# Fitting a minibinder to an ArsR-type helix-turn-helix protein

The target is an HTH arsR-type domain-containing protein from Alphaproteobacteria: MDGLQAFEEKAAEVAAILKAVANERRLMLLCKLLDMGEATAGSLAEAIGLSQSALSQHLTVLREQGIVAYRRESQTLWYRIADPRISALFATLQGLFCPPADKADDPESEGRLGA

The starting design is a minibinder of 72 residues: SREKERRLRESERAARRAAREVKRRRREGPVTEPDLAAFALVAAAPLAEAEESTEADMERIVRDFMRLIRED

The predicted pose of the binder on its target:
């Protein structure tokens, strides 16, 4: 696969996807969802420090773009990443934000653990 | 818009940083399409958060990022 040439030919498509996902809160949400696999809106909101209403608005944006989906189990909605291109993107992205050598500057490494 | 212009400059700086990282990784082996998308996202993220930014604005950042990778 010629990654550089193929990526260039898809620049407009890539740009549309990036516009949809390039929000600081939505990036955090997707990274956490990748780590958790599946999660409820409540658990995601708790994990990234947003209100449930704010988190639900972000989930709505991502669901409308086809980036996340949910399954219903009883009365609970379990969200997951539905687009394999996004899963691959965010696996790479986690490596960029959290290099193995130094996590001291990461806000989550400040030593405070919330519920 | 003043905020869009500020975020554009942040994205231009981010694109240069991302291009340097891609060049460094390419010394170790091929860079995949998902890797390139991740670096492009880092470059475009500041501008993408501006409400008035468009897909055309994002495409410009992506193409500039690709040009920077191809340069020495």
């Amino acid at each position: 696969m010629d990654g550089l040439q193929a990526f260039e030919e898809k620049a407009a498509e890539v740009a549309a996807i990036l516009k949809a996902v390039a929000n600081e809160r939505r990036l955090m949400l997707l990274c956490k969802l990748l780590d958790m696999g599946e999660a409820t809106a409540g658990s995601l909101a708790e994990a990234i420090g947003l209100s449930q209403s704010a988190l639900s608005q972000h989930l709505t944006v991502l669901r409308e773009q086809g980036i996340v989906a949910y399954r219903r189990e009883s009365q609970t909605l379990w969200y997951r990443i539905a687009d394999p291109r996004i899963s691959a993107l965010f696996a790479t992205l986690q490596g960029l934000f959290c290099p193995p050598a130094d996590k001291a500057d990461d806000p989550e490494s400040e030593g405070r653990l919330g519920a | 818009s003043r905020e869009k212009e500020r975020r554009l400059r942040e994205s231009e700086r981010a694109a240069r940083r991302a291009a340097r990282e891609v060049k460094r990784r390419r010394r170790e082996g091929p860079v995949t399409e998902p890797d390139l998308a991740a670096f492009a996202l880092v470059a475009a993220a500041p501008l993408a958060e501006a409400e008035e930014s468009t897909e055309a604005d994002m495409e410009r950042i992506v193409r500039d990022f690709m040009r920077l990778i191809r340069e020495d």

The site on the target is mostly helical. One stretch, from Gly3 to Lys19, mixes nonpolar residues such as Leu4, Phe7 and Leu18 with small alanines and charged side chains, and leads toward a loop at Ala22. Another runs from Arg85 to Leu96. All structures and binding outcomes here are computed predictions, with nothing measured in a laboratory. Each swap is made on the best design so far and compared with it.

## The binder's second helix

Does E49S leave the target bound more firmly than the starting design does? No, predicted binding is about the same, and the swap is set aside. It trades a long, negatively charged side chain for a short, neutral one. Neither version can be placed reliably on the target, so no contacts are available to explain the result.

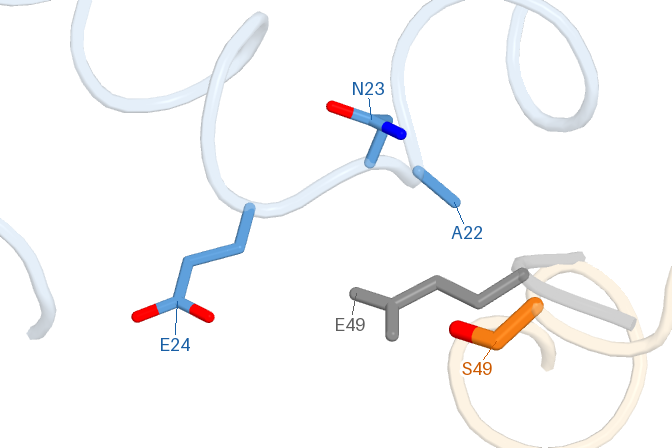
E49S near target Ala22, Asn23 and Glu24, with the old side chain in gray, the new one in orange and target residues in blue. Here and below, any dashes link polar atoms that lie close in one sampled model; the description keeps to bonds found in a majority of the models.

Following F39Y, how does the binder compare with the starting design? It is predicted to bind comparably, so Phe39 stays. Tyrosine adds a hydroxyl to the aromatic ring, but the binder's position on the target is uncertain with or without it.

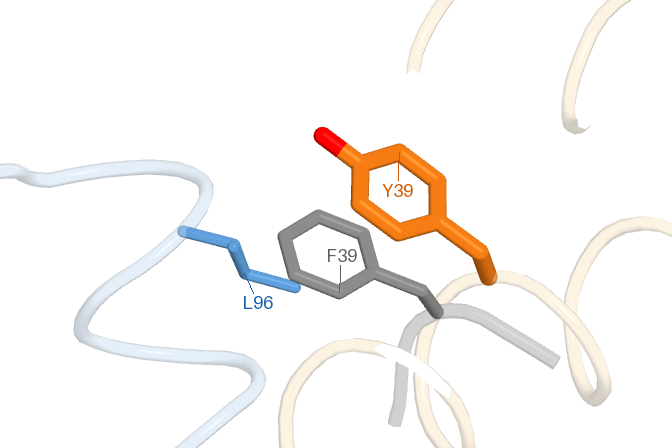
F39Y beside target Leu96.

Should I prioritize A37L when choosing which binders to make? Yes, predicted binding rises, and this becomes the best design so far. With Ala37 the binder has no dependable placement, whereas Leu37 settles against target Phe7, Ile17 and Leu18. The longer nonpolar side chain probably reaches a hydrophobic patch that alanine's methyl group cannot fill, anchoring the helix.

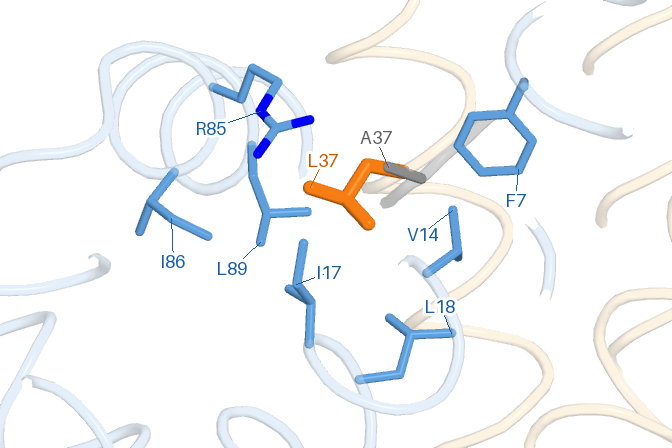
A37L among target residues including Phe7, Ile17, Leu18 and Leu89.

## The loop near target Lys19 and its flanking helices

Is the target held more firmly after S53D? No, it is predicted to be held less firmly, and Ser53 stays. This binder loop residue hydrogen-bonds to target Lys19 through both its backbone and its side chain, while the aspartate version has no clear binding position. A negative charge beside lysine may look attractive, but the loop seems to depend on the geometry that serine provides.

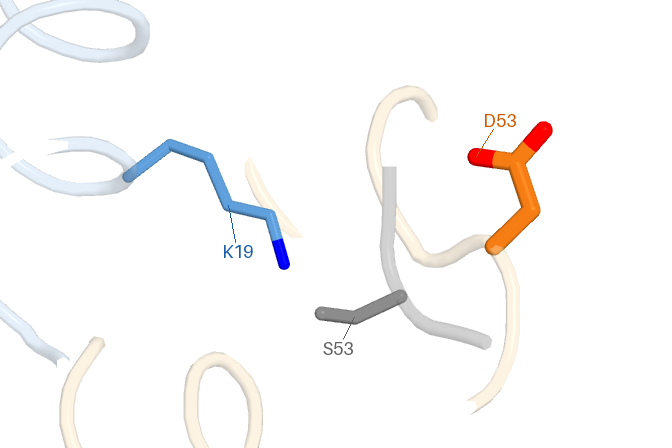
S53D near target Lys19, with the variant laid onto the earlier design's pose.

How does R63T compare with the best design so far? Modelled binding is similar, so the swap is left out. Arg63, on the binder's third helix, rests against target Ala11, which the shorter threonine only grazes. Binder Leu37 also loses its contact with target Ile17. Neither contact appears to contribute much.

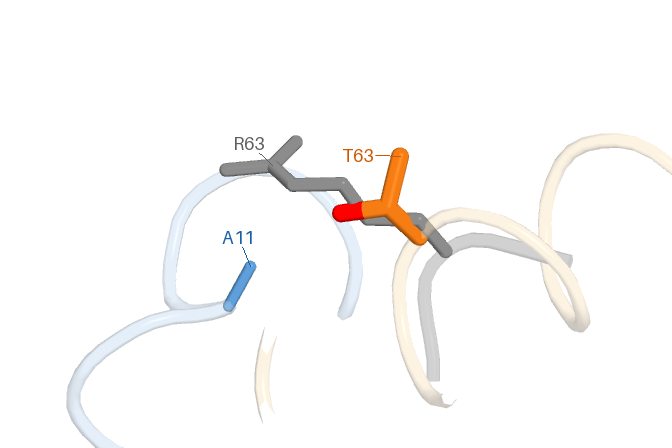
R63T beside target Ala11.

Does A44F deserve priority? No, predicted binding falls, and Ala44 stays. The alanine sits on the second helix, just brushing target Leu18. A phenylalanine might seem a way to extend that contact, but the binder no longer docks convincingly. There is probably too little room for the ring.

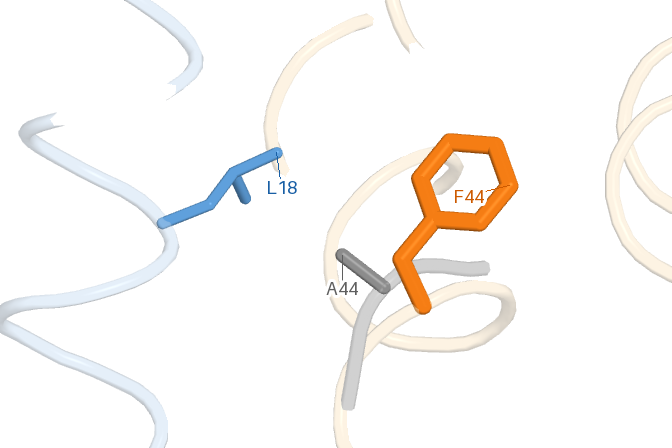
A44F beside target Leu18.

I'm curious: does E59V tighten the hold on the target? No, the computed hold is weaker, and the swap is dropped. Glu59 on the third helix lies against target Ala11 and Ala12, and with valine the binder's placement becomes uncertain. Although nonpolar like those alanines, valine is short and branches close to the backbone, so it may cost both reach and helix stability.

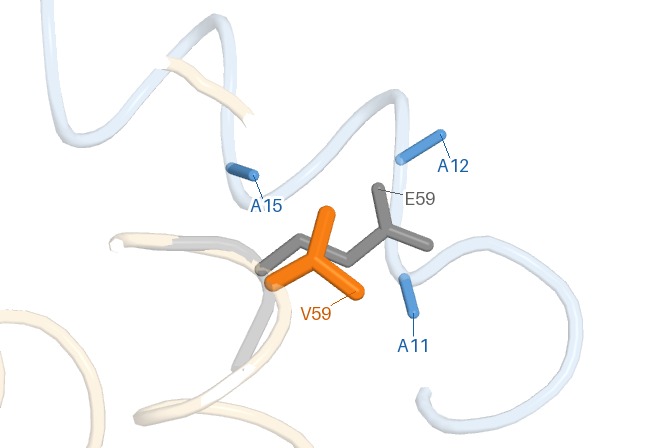
E59V near target Ala11, Ala12 and Ala15.

Following S53E, how does the binder fare? It is predicted to bind worse than the best design so far, so Ser53 remains. The serine's hydrogen bonds to target Lys19 give way to a complex with no well-defined arrangement. Since glutamate and the shorter aspartate both do worse, the likely problem is the loss of a small, neutral hydrogen-bonding residue, whatever the length of the acid.

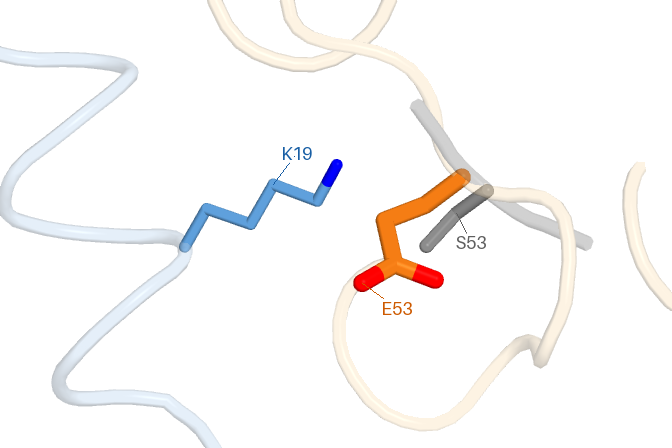
S53E beside target Lys19.

Should V62I move up my list of binders to make? There is no particular reason, as expected binding is about unchanged, and Val62 stays. On the third helix, valine touches target Ala11 and Val14, while isoleucine touches Val14, Ala15 and Leu18. Binder Met58 gains target Leu18, but binder Leu37 loses target Ile17. The extra carbon seems to redistribute the packing without improving it.

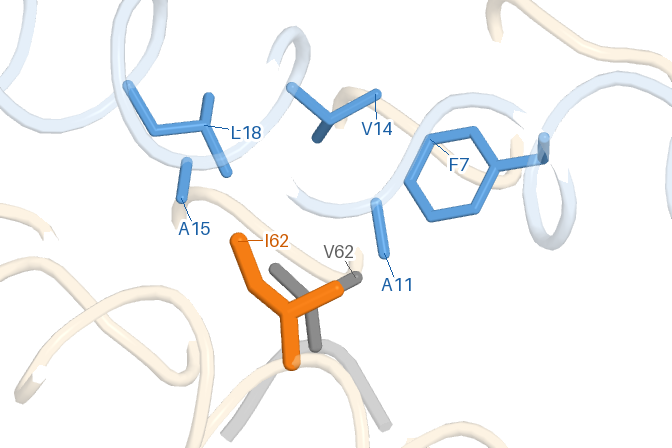
V62I among target Phe7, Ala11, Val14, Ala15 and Leu18.

Does A50D give a firmer grip? No, the predicted grip is about as firm as before, and the swap is set aside. Both alanine and aspartate at this binder loop position make only glancing contact with target Lys19. The new charge forms no salt bridge in the model, which may be why it matters so little.

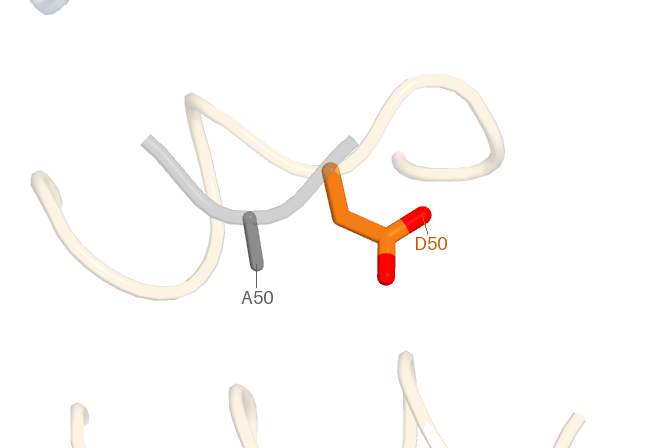
A50D, with no target residue close enough to be drawn.

## Facing target Phe7 and Arg85

After E33Y, how does binding compare with that of the best design so far? It is comparable in the prediction, so Glu33 stays. Near the start of the second helix, this glutamate forms a salt bridge with target Arg85. Tyrosine instead leans on target Ala6 and Phe7, apparently exchanging a charge pair for packing of similar value.

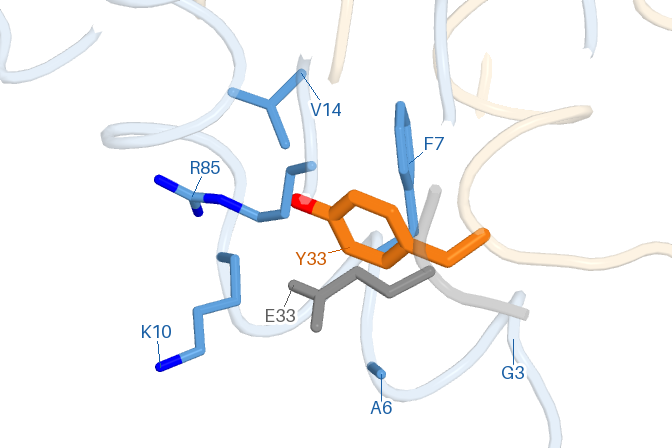
E33Y near target residues including Ala6, Phe7, Lys10 and Arg85.

Is M66I worth prioritizing? Yes, predicted binding improves, and the best design so far now carries A37L+M66I. Methionine and isoleucine on the third helix both meet target Leu4, Phe7 and Glu8. The gains appear nearby, where binder Phe65 reaches target Phe7 and binder Arg70 reaches target Leu4. The more compact, less flexible isoleucine may let this part of the helix sit more snugly.

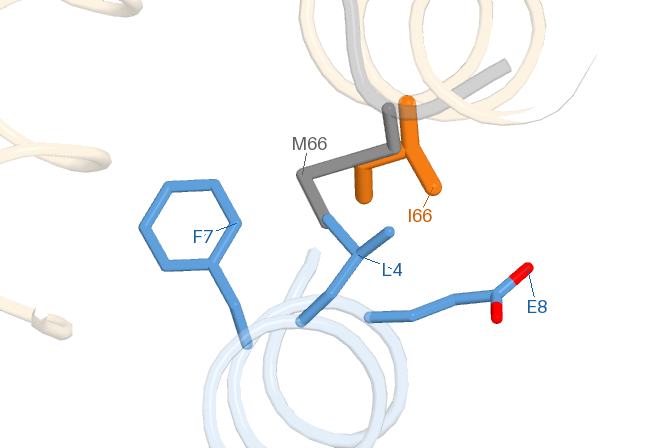
M66I beside target Leu4, Phe7 and Glu8.

Does P34Q leave the target more firmly bound? No, modelled binding holds about level, and Pro34 stays. The proline, early in the second helix, rests on target Ala88, whereas glutamine hydrogen-bonds to the backbone of target Arg85. Binder Glu33 and Leu41 pick up target Ala6 and Phe97, respectively, but target Thr92 loses its hydrogen bond with binder Asp35 and its contact with binder Ala38. The gains and losses plausibly cancel.

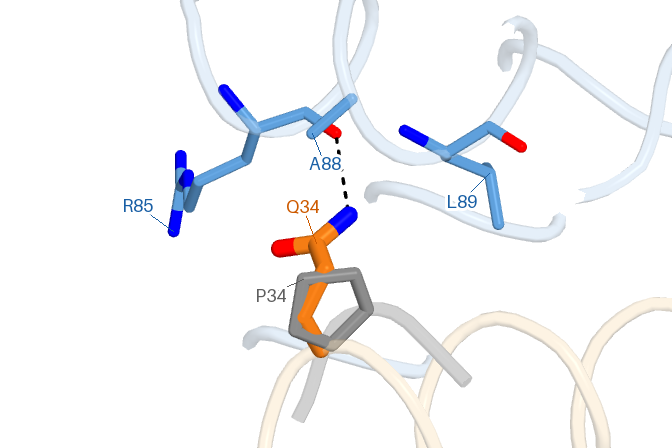
P34Q near target Arg85, Ala88 and Leu89.

## Around target Ala16 and Ala22

How does the binder with E55M measure up against the best design so far? It is expected to bind about equally well, so Glu55 remains. This third-helix glutamate contacts target Ala16, and methionine spreads across Ala15, Ala16 and Lys19. Binder Val62 also gains target Ala15, while binder Asp35 loses its hydrogen bond to target Thr92. Broader contact alone brings no clear benefit here.

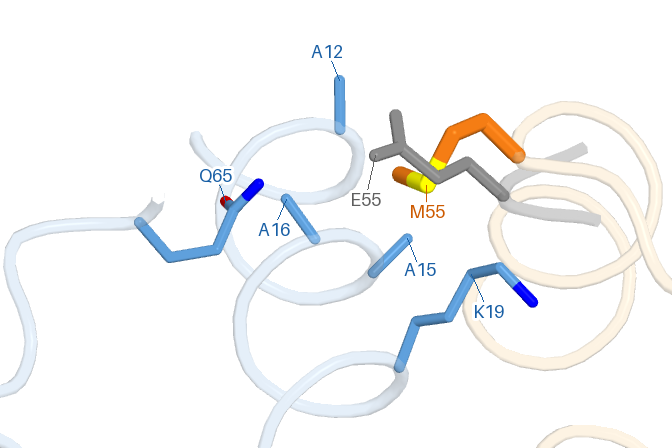
E55M near target residues including Ala15, Ala16 and Lys19.

Should I favor A48L when deciding what to make? No, predicted binding falls sharply, and Ala48 stays. This alanine, late in the second helix, sits against target Ala22, and with leucine the binder has no reliable position. The facing alanines probably mark a close approach that a larger side chain would wedge apart.

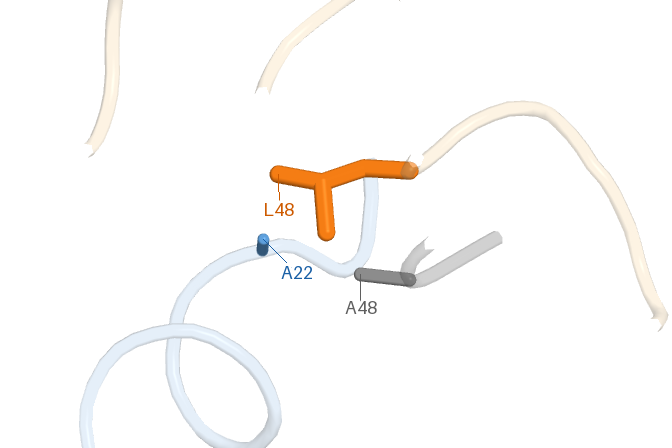
A48L beside target Ala22.

## The start of the binder's second helix

Does D35E make the binder hold the target more firmly? Yes, far more firmly in the prediction, and it joins A37L+M66I in the best design so far. Asp35 hydrogen-bonds to target Thr92, while Glu35 lies against that residue instead. Elsewhere, binder Val31 gains a backbone-to-backbone hydrogen bond with target Gly3, and binder Glu33 and Leu36 meet target Ala6 and Gly3, respectively. Binder Ala38 lets go of target Thr92, and binder Leu41 of target Val21.

The charge is unchanged, but glutamate is longer and generally suits a helix better than aspartate. It may help this end of the helix settle against the target's N-terminal segment.

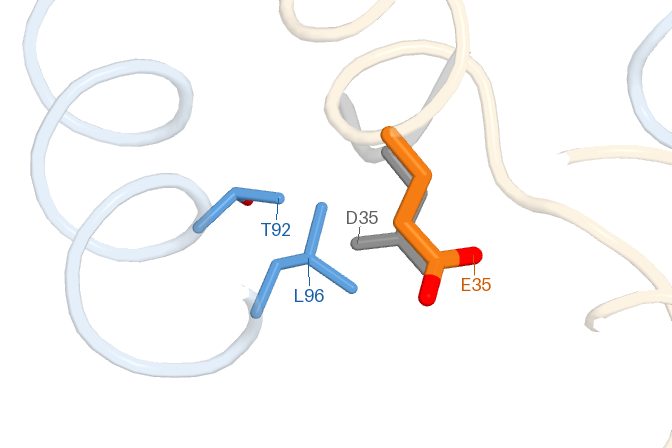
D35E beside target Thr92 and Leu96.

Following E33Y, now alongside A37L+M66I+D35E, how does the binder compare? It is predicted to bind worse, and Glu33 stays. Here the glutamate touches target Ala6 and forms a salt bridge with target Lys10. Tyrosine gives these up for contact with target Phe7, and binder Leu37 loses target Leu18. The same swap makes little difference when Glu33 pairs with target Arg85, which suggests that its cost depends on how the helix is seated.

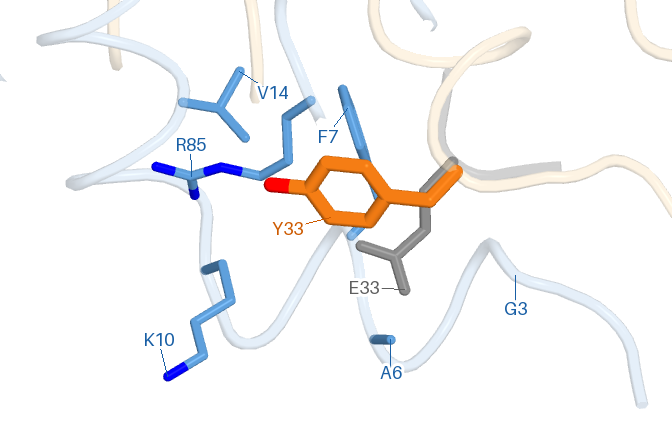
E33Y among target residues including Ala6, Phe7, Lys10 and Arg85.

## The whole interface

The best design overall is A37L+M66I+D35E, which has a confidently modelled interface and is predicted to bind far better than the start.

Its sequence is: SREKERRLRESERAARRAAREVKRRRREGPVTEPELLAFALVAAAPLAEAEESTEADMERIVRDFIRLIRED

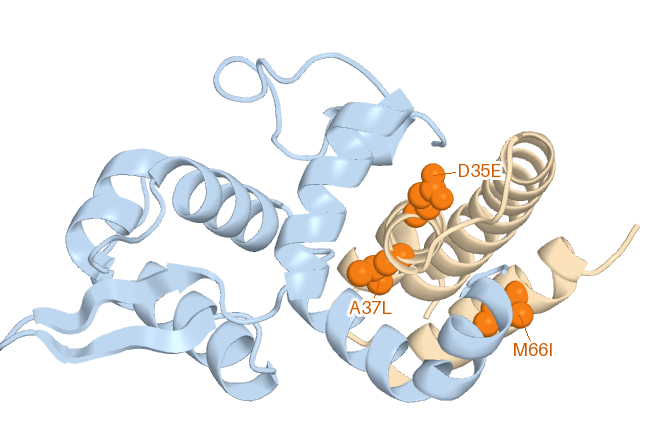
The whole final complex, with the target in pale blue, the binder in pale orange and the side chains that differ from the start as orange spheres.

What does this target want from a binder? The predictions favor nonpolar side chains gathered around target Leu4, Phe7 and Leu18. Binder Leu37 spans target Phe7, Leu18 and Leu89, and binder Ile66 covers target Leu4, Phe7 and Glu8, with the binder's Leu36, Leu41, Phe65 and Ile69 extending that surface. At binder position 35, beside target Thr92, glutamate is strongly preferred to aspartate.

Polar contacts border this modelled core. Binder Arg26, Glu33 and Arg70 form salt bridges with target Asp2, Lys10 and Glu8, respectively, though only Glu33 is tested by a swap. A backbone hydrogen bond joins binder Val31 to target Gly3.

Elsewhere on the binder, the predictions favor small alanines at 44 and 48, serine at 53 and glutamate at 59. They are largely indifferent to the swaps tried at 34, 50, 55, 62 and 63. They argue against bulky side chains at 44 or 48, acids at 53, valine at 59, and tyrosine at 33 once the glutamate there pairs with target Lys10.